Reading a minibinder interface on a DUF6884 protein, two mutations at a time

The target is a DUF6884 domain-containing protein from Catenulisporales, or possibly one domain of it: MATSTAASIILVGDGTAQLSEPVAARDLYVSPLFASRRAQAEESGVPWFVVSGRWGLIDPDEVIAPYSFSFTQQSVNYRRAWGRFVAEQLCLVASVGRDTVVEINAGGAYAAALVNPIQYLGAQVRRATVDANGAGHEPR

The starting minibinder has 66 residues: EEEEEEEEEEEEEREEQKERKRPLLRFTERFLERFLKRNSSEEEKERVERRMKRRAKEFLRFIRNN

Predicted complex (target, then binder):
Amino acid sequence: MATSTAASIILVGDGTAQLSEPVAARDLYVSPLFASRRAQAEESGVPWFVVSGRWGLIDPDEVIAPYSFSFTQQSVNYRRAWGRFVAEQLCLVASVGRDTVVEINAGGAYAAALVNPIQYLGAQVRRATVDANGAGHEPR
Amino acid sequence: EEEEEEEEEEEEEREEQKERKRPLLRFTERFLERFLKRNSSEEEKERVERRMKRRAKEFLRFIRNN
């Protein structure tokens, strides 16, 4: 029996602190929490994406204009439909199967919306251990 | 005149809703162009695009402004 302990793909939550002009998504978010999560993702060597309640998955090199959006203020219906949309995006960027491990390094609201749709694809979901002890209580 | 003004307000509201949805739909098209497999048949490409756009429209229906 083999176990997969390494992530296949890492999702890093966006944030409200952003630069004031369009830039690559990896550079748009400037909070210390995002910087730490980006650094961990980039050091891993594993493909990673920003996850945003407004856009879904964002390739780190995609140029994104600054935006304001509160995922936690959206309805349950929004969050459920959004989670299904993100799961569809995941199928395009990864070969999703039972050996796939999706690491979610984001706030609890994003994780809660994503667990069921990702597990429905057959993948495993893992929360980064540090995100629970991060720099605050900012869901995103 | 009042009736015409009301029609203009309704049309403006519809145009504002389209403006809110249009950026996500254009983003979704770019995402598909970047990640949809080159070897997929044209039928598969069309099916995936329709489904992704439908998913995007579904959550946008529930969007709330602060």

The binder lays two helices across the site. Its first helix covers the target's strand residues W55, L57 and I58, reaches the target's helical L92 and V93, and forms salt bridges to the target's loop residues D59 and E62. Its second helix follows the target's helical surface from Y78 through F85 to E88.

All structures here are computed, and so is every judgment that binding rises, falls or holds; nothing is measured. Each variant is made from the best design so far, the reference, and compared with it. Mutations are always in the binder.

1. Binding is evaluated for P23V with R30Q, which is predicted to hurt it badly. Both sit in the first helix. Valine rests on the target's W55 just as proline does, but glutamine only grazes the target's E62, where arginine makes a salt bridge. Losing that charge pair is the likelier cost, though the mutations are not tested separately.

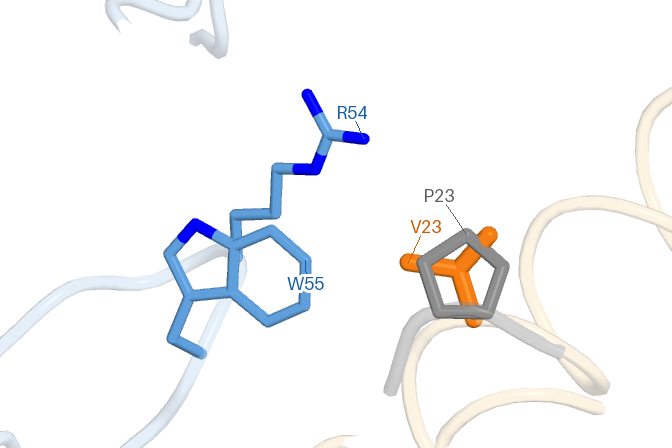
P23V beside target R54 and W55, with the old side chain in gray, the new one in orange and the target's residues in blue. Only one of the repeated predictions is pictured each time, with dashes for its possible hydrogen bonds; the text counts only contacts that most of the models share.

2. F31W with F35L, compared with the reference, gives much looser predicted binding. Tryptophan keeps the contacts of F31 with target L57, Q89, L92 and V93 and spreads onto F49, I58 and D59. Leucine holds only target L92, giving up F49, D59 and V93. The pose shifts, and although binder R26 gains a salt bridge to target E62, binder R34 loses its own and F27 leaves target W55. The larger ring may be displacing its neighbours.

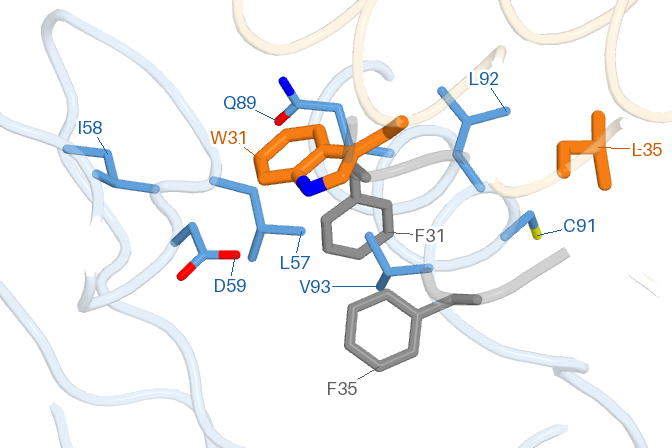
F31W and F35L near target L57, Q89, L92 and V93, with the old binder laid onto the new pose.

3. The model suggests that R30Y with F59Y strongly hinders recognition of the target. No reliable pose emerges, so only the old contacts can guide us. Tyrosine cannot replace the salt bridge from R30 to target E62. Binder F59, in the second helix, nestles among target Y78, A81, W82 and F85, where an added hydroxyl might lack a partner.

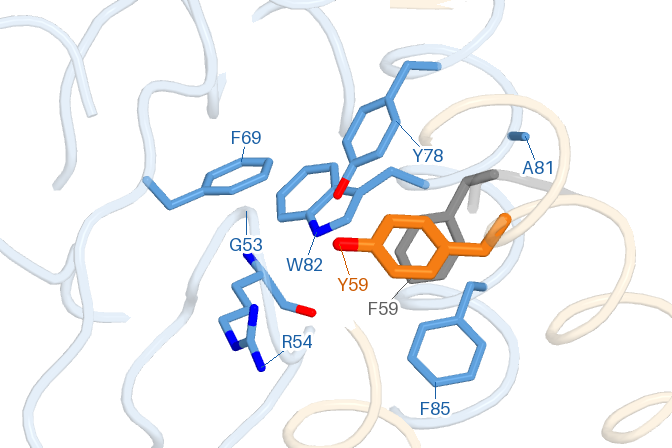
F59Y among target Y78, A81, W82 and F85, with the variant laid onto the earlier pose.

4. F31V with L36T is predicted to hurt binding severely, and the binder cannot be placed with confidence. Binder L36 only brushes target L92, whereas F31 spans target L57, Q89, L92 and V93. Valine probably leaves that patch underfilled, and both new residues are beta-branched, which helices tend to dislike.

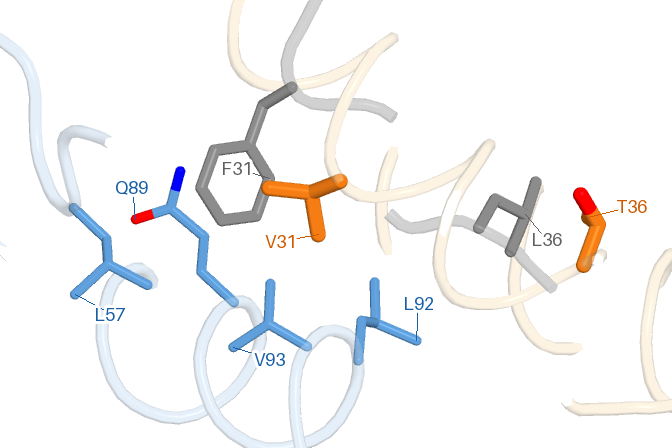
F31V and L36T with target L57, Q89, L92 and V93.

5. F27R with F62E gives about the same computed binding as the reference, which stays. Binder F27 lies against target W55, I58, E62 and I64. Arginine keeps W55, hydrogen-bonds to the backbone of target W55 and L57, and pairs with target E62, while binder R30 and R34 lose their bridges to it. This looks like an even trade. In the second helix, the new glutamate touches target N77 and Y78, as the phenylalanine does.

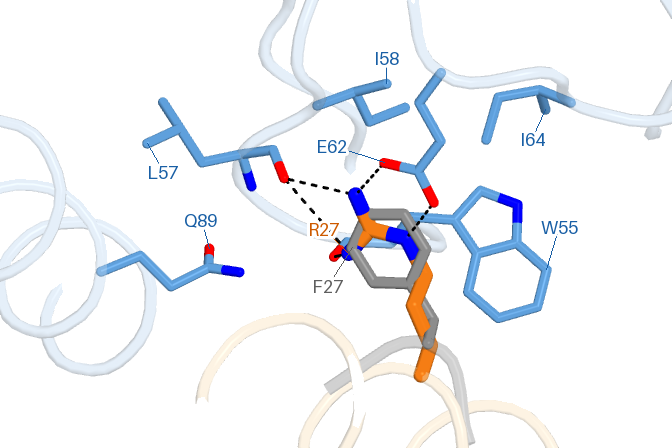
F27R with target W55, L57, I58, E62 and I64.

6. The model suggests that T28M with R55M leaves recognition essentially unchanged. Methionine at 28 settles against target F85, which threonine hardly reaches. Methionine at 55 keeps the contacts with target R84, F85 and E88 while removing a positive charge close to R84. Both sound helpful, but binder R51 loses its packing against target E88, which may offset them. Neither mutation is kept.

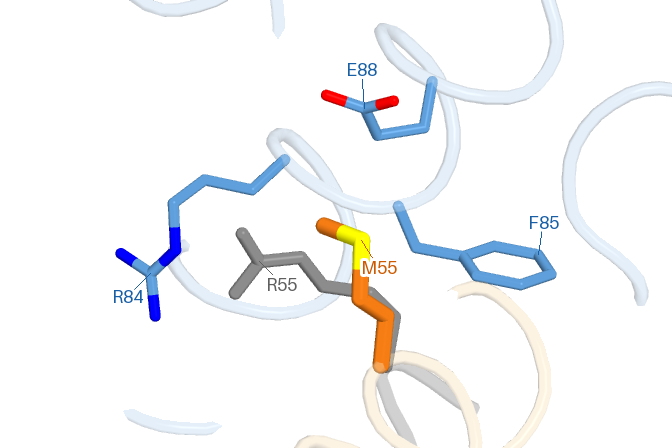
R55M with target R84, F85 and E88.

7. Evaluating V48L with F62R gives a large predicted loss of binding. Leucine makes real contact with target L92, which valine only skims, and arginine stays against target N77 and Y78. These contacts do not explain the drop.

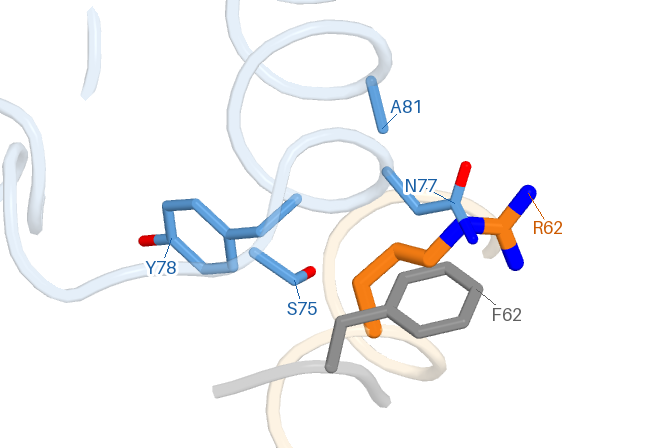
F62R with target S75, N77, Y78 and A81.

8. F35E with R64I produces far looser modelled binding than the reference, with no trustworthy pose. Binder F35 covers target F49, D59, L92 and V93, so glutamate would bring a negative charge to a largely greasy patch that already has an aspartate. Isoleucine replaces the arginine at a position that hydrogen-bonds with target Q74 through backbone. The glutamate is the more obvious mismatch.

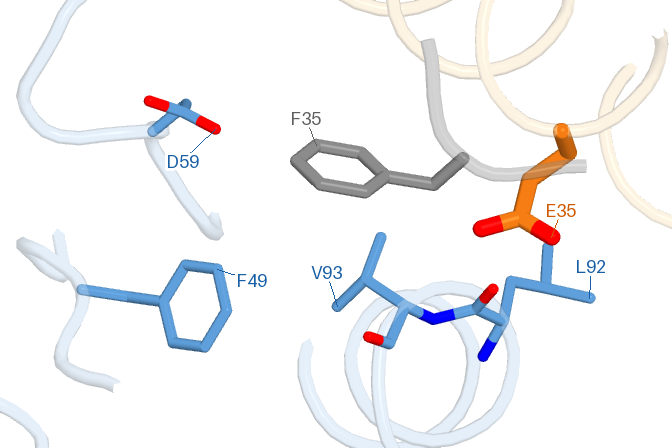
F35E with target F49, D59, L92 and V93.

9. The model suggests that F31V with F59Y greatly hinders recognition. Again the complex is too uncertain to read. The pair alters the central phenylalanine of each helix, one facing target L57 and L92, the other target W82 and F85. Each mutation has already appeared in a poor variant with a different partner, which casts suspicion on both without isolating either.

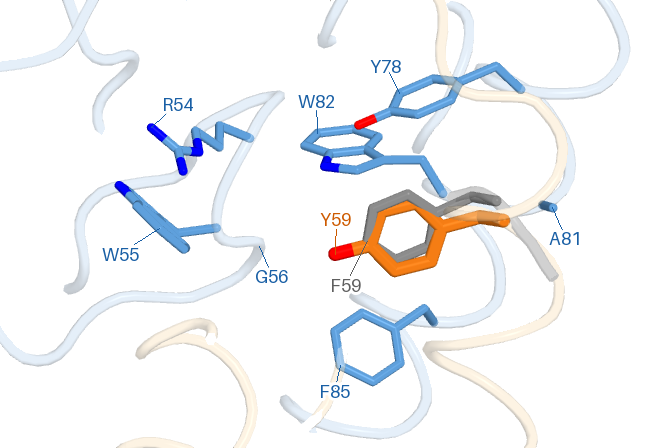
F59Y with target W55, Y78, A81, W82 and F85.

10. F35S with N66H is predicted to hurt binding, plainly but less drastically. Serine retains only target L92 from the patch under F35, while position 66, at the binder's tail, has no stable contact before or after. Binder V48 picks up target L92 and binder F62 picks up target A81, apparently too little to make up for the missing ring.

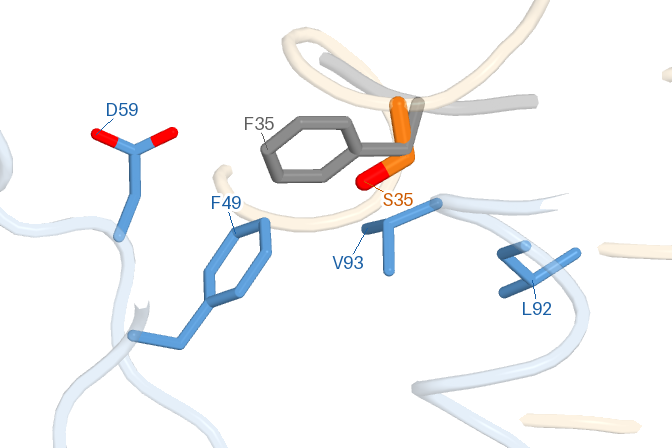
F35S with target F49, D59, L92 and V93.

11. R55K with A56Y, set against the reference, gives much weaker predicted binding and no dependable pose. Lysine preserves the positive charge near target R84. Binder A56 already touches target F85, so a long, rigid tyrosine may not fit there, although there is no reliable structure to check this against.

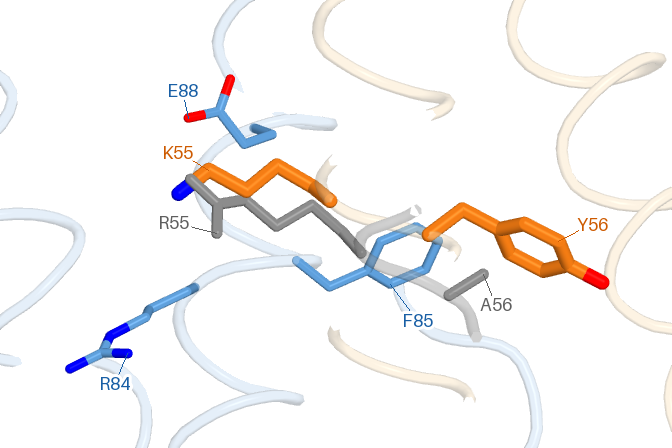
R55K and A56Y with target R84, F85 and E88.

12. The model suggests that F27L with F62L hinders recognition. Leucine at 27 keeps target W55, E62 and I64 but misses I58, and leucine at 62 keeps target Y78 but misses N77. The pose shifts, bringing binder L24 onto target F85 while binder R34 loses its bridge to target E62 and F35 leaves target F49. Reduced coverage at both ends could account for the loss.

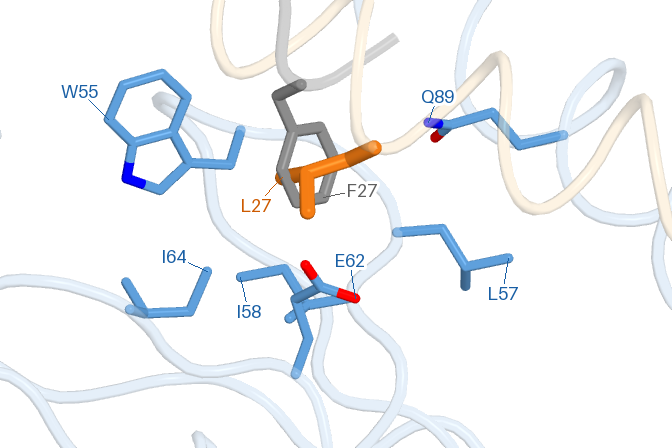
F27L with target W55, I58, E62 and I64.

13. Binding is evaluated for F27R with T28D, which is predicted to hurt it greatly and leaves the pose unresolved. F27R is tolerated in variant 5, so attention falls on T28D. Binder T28 lies at the edge of target F85, and a carboxylate would be costly to bury beside that ring. It is also possible that F27R needs its earlier partner.

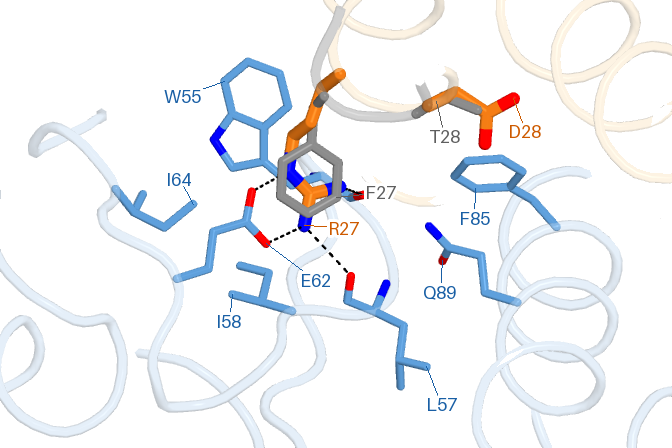
F27R and T28D with target W55, L57, E62 and F85.

14. R30K with F59W gives far looser computed binding than the reference, and no convincing placement. Lysine keeps the charge that pairs with target E62, though with shorter reach. Tryptophan must fit where phenylalanine meets target Y78, A81, W82 and F85. Taken with the tyrosine variants, this hints at little spare room around binder position 59.

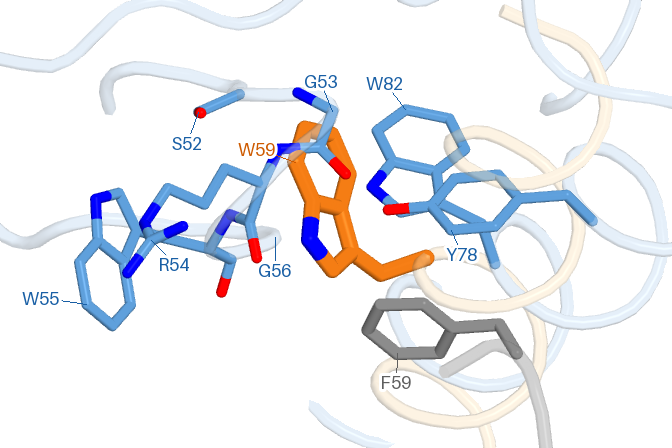
F59W near target R54, W55, Y78 and W82, with the variant laid onto the earlier pose.

15. The model suggests that L32K with R51Y badly hinders recognition, and it finds no credible pose. Tyrosine gives up the salt bridge between binder R51 and target E88. Lysine puts a charge where binder L32 lightly touches the hydrophobic target L92. Either could be responsible.

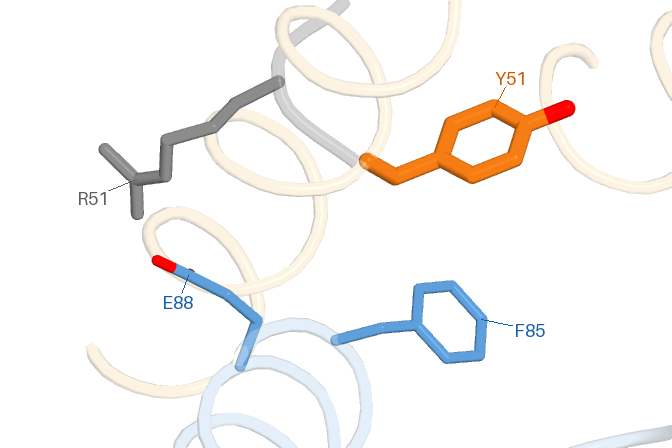
R51Y with target F85 and E88, the variant laid onto the earlier pose.

16. T28W with F62H is predicted to hurt binding substantially. Tryptophan reaches target F85, histidine keeps target N77 and Y78, and binder P23 loses touch with target W55. Since methionine is tolerated at 28, the bulkier ring may be levering the first helix away, but so small a change in contacts leaves that uncertain.

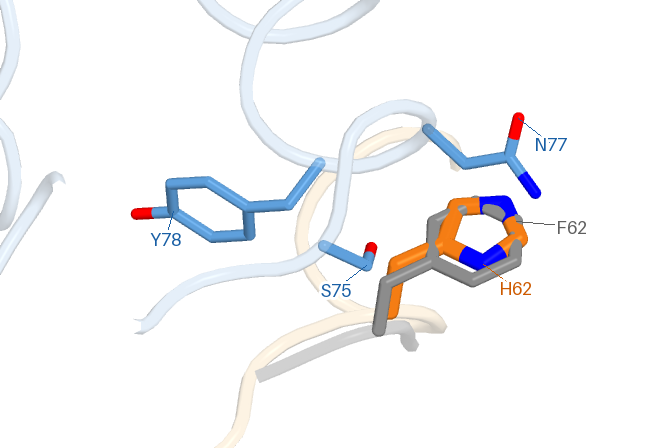
F62H with target S75, N77 and Y78.

17. P23V with A56L, compared with the reference, produces tighter predicted binding and becomes the new reference. Valine still rests on target W55, and leucine offers target F85 more hydrophobic surface than alanine, with more flexibility than tyrosine. The pose shifts so that binder E16 forms a salt bridge with target R54, and binder R20 hydrogen-bonds to that residue's backbone despite their like charges. Binder F27 loses target I58, and R34 loses its bridge to target E62. P23V also appears in the poor variant 1, so its effect may depend on its partner.

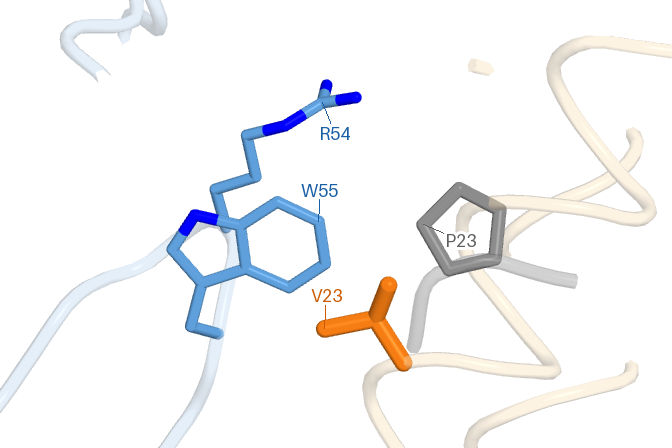
P23V with target R54 and W55.

18. The model suggests that R55A with F62E enhances recognition further, and this variant becomes the reference. Alanine keeps contact with target E88 and removes the positive charge next to target R84. Glutamate lies against target N77, Y78 and A81, as the phenylalanine does in variant 17. Binder R38 moves its backbone-directed hydrogen bond from target L92 to A94. Relief of repulsion is plausible, but R55M also removes that charge with no net gain in variant 6, so the credit belongs to the pair in this setting.

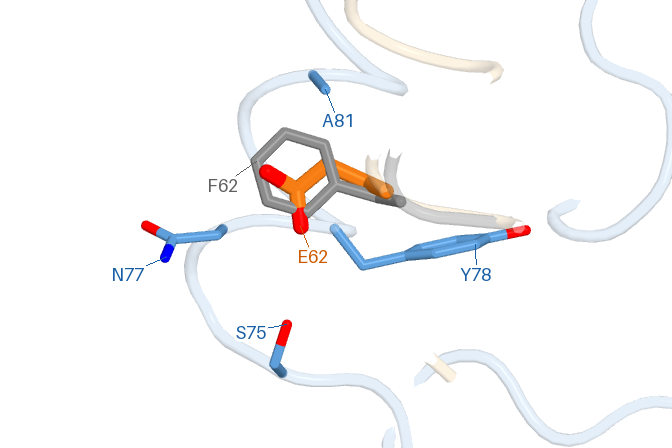
F62E with target S75, N77, Y78 and A81.

The best design overall is variant 18, which carries P23V, R55A, A56L and F62E. It is predicted to bind better than the start, with a confidently modelled interface: EEEEEEEEEEEEEREEQKERKRVLLRFTERFLERFLKRNSSEEEKERVERRMKRALKEFLREIRNN

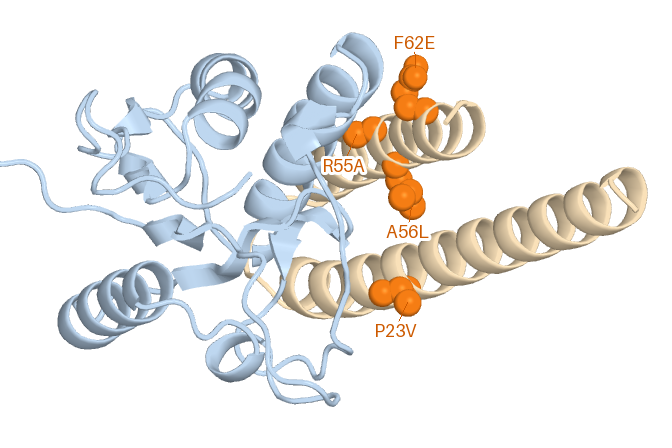
The final complex, with the target in pale blue, the binder in pale orange and the side chains that differ from the start as orange spheres.

So what does this target want? The predictions favor a phenylalanine anchor on each binder helix: F31 over target L57, I58, Q89, L92 and V93, and F59 among target Y78, A81, W82 and F85. Every variant that changes either fares far worse, though always with a second mutation present. Binder F35 also seems worth keeping against target L92, and position 27 can meet target W55 with phenylalanine or, in one pairing, arginine. Medium-sized hydrophobic residues suit the remaining core, with binder V23 and L24 on target W55, and M52 and L56 on target F85.

Around that core, the predictions favor complementary charges: binder R26 and R30 for target E62, R34 for target D59, R51 for target E88, and E16 for target R54. The best design has a small neutral residue at binder position 55, near target R84. Binder position 62 needs no ring, since glutamate serves there, while arginine, histidine and leucine appear only in weaker variants.

The modelled results argue against resizing the anchors, placing charges at binder positions 28, 32 or 35, forcing large aromatics toward target F85 from binder positions 28 or 56, and replacing R30 or R51. An added contact alone is no assurance of better predicted binding, so check what the rest of the interface gives up for it.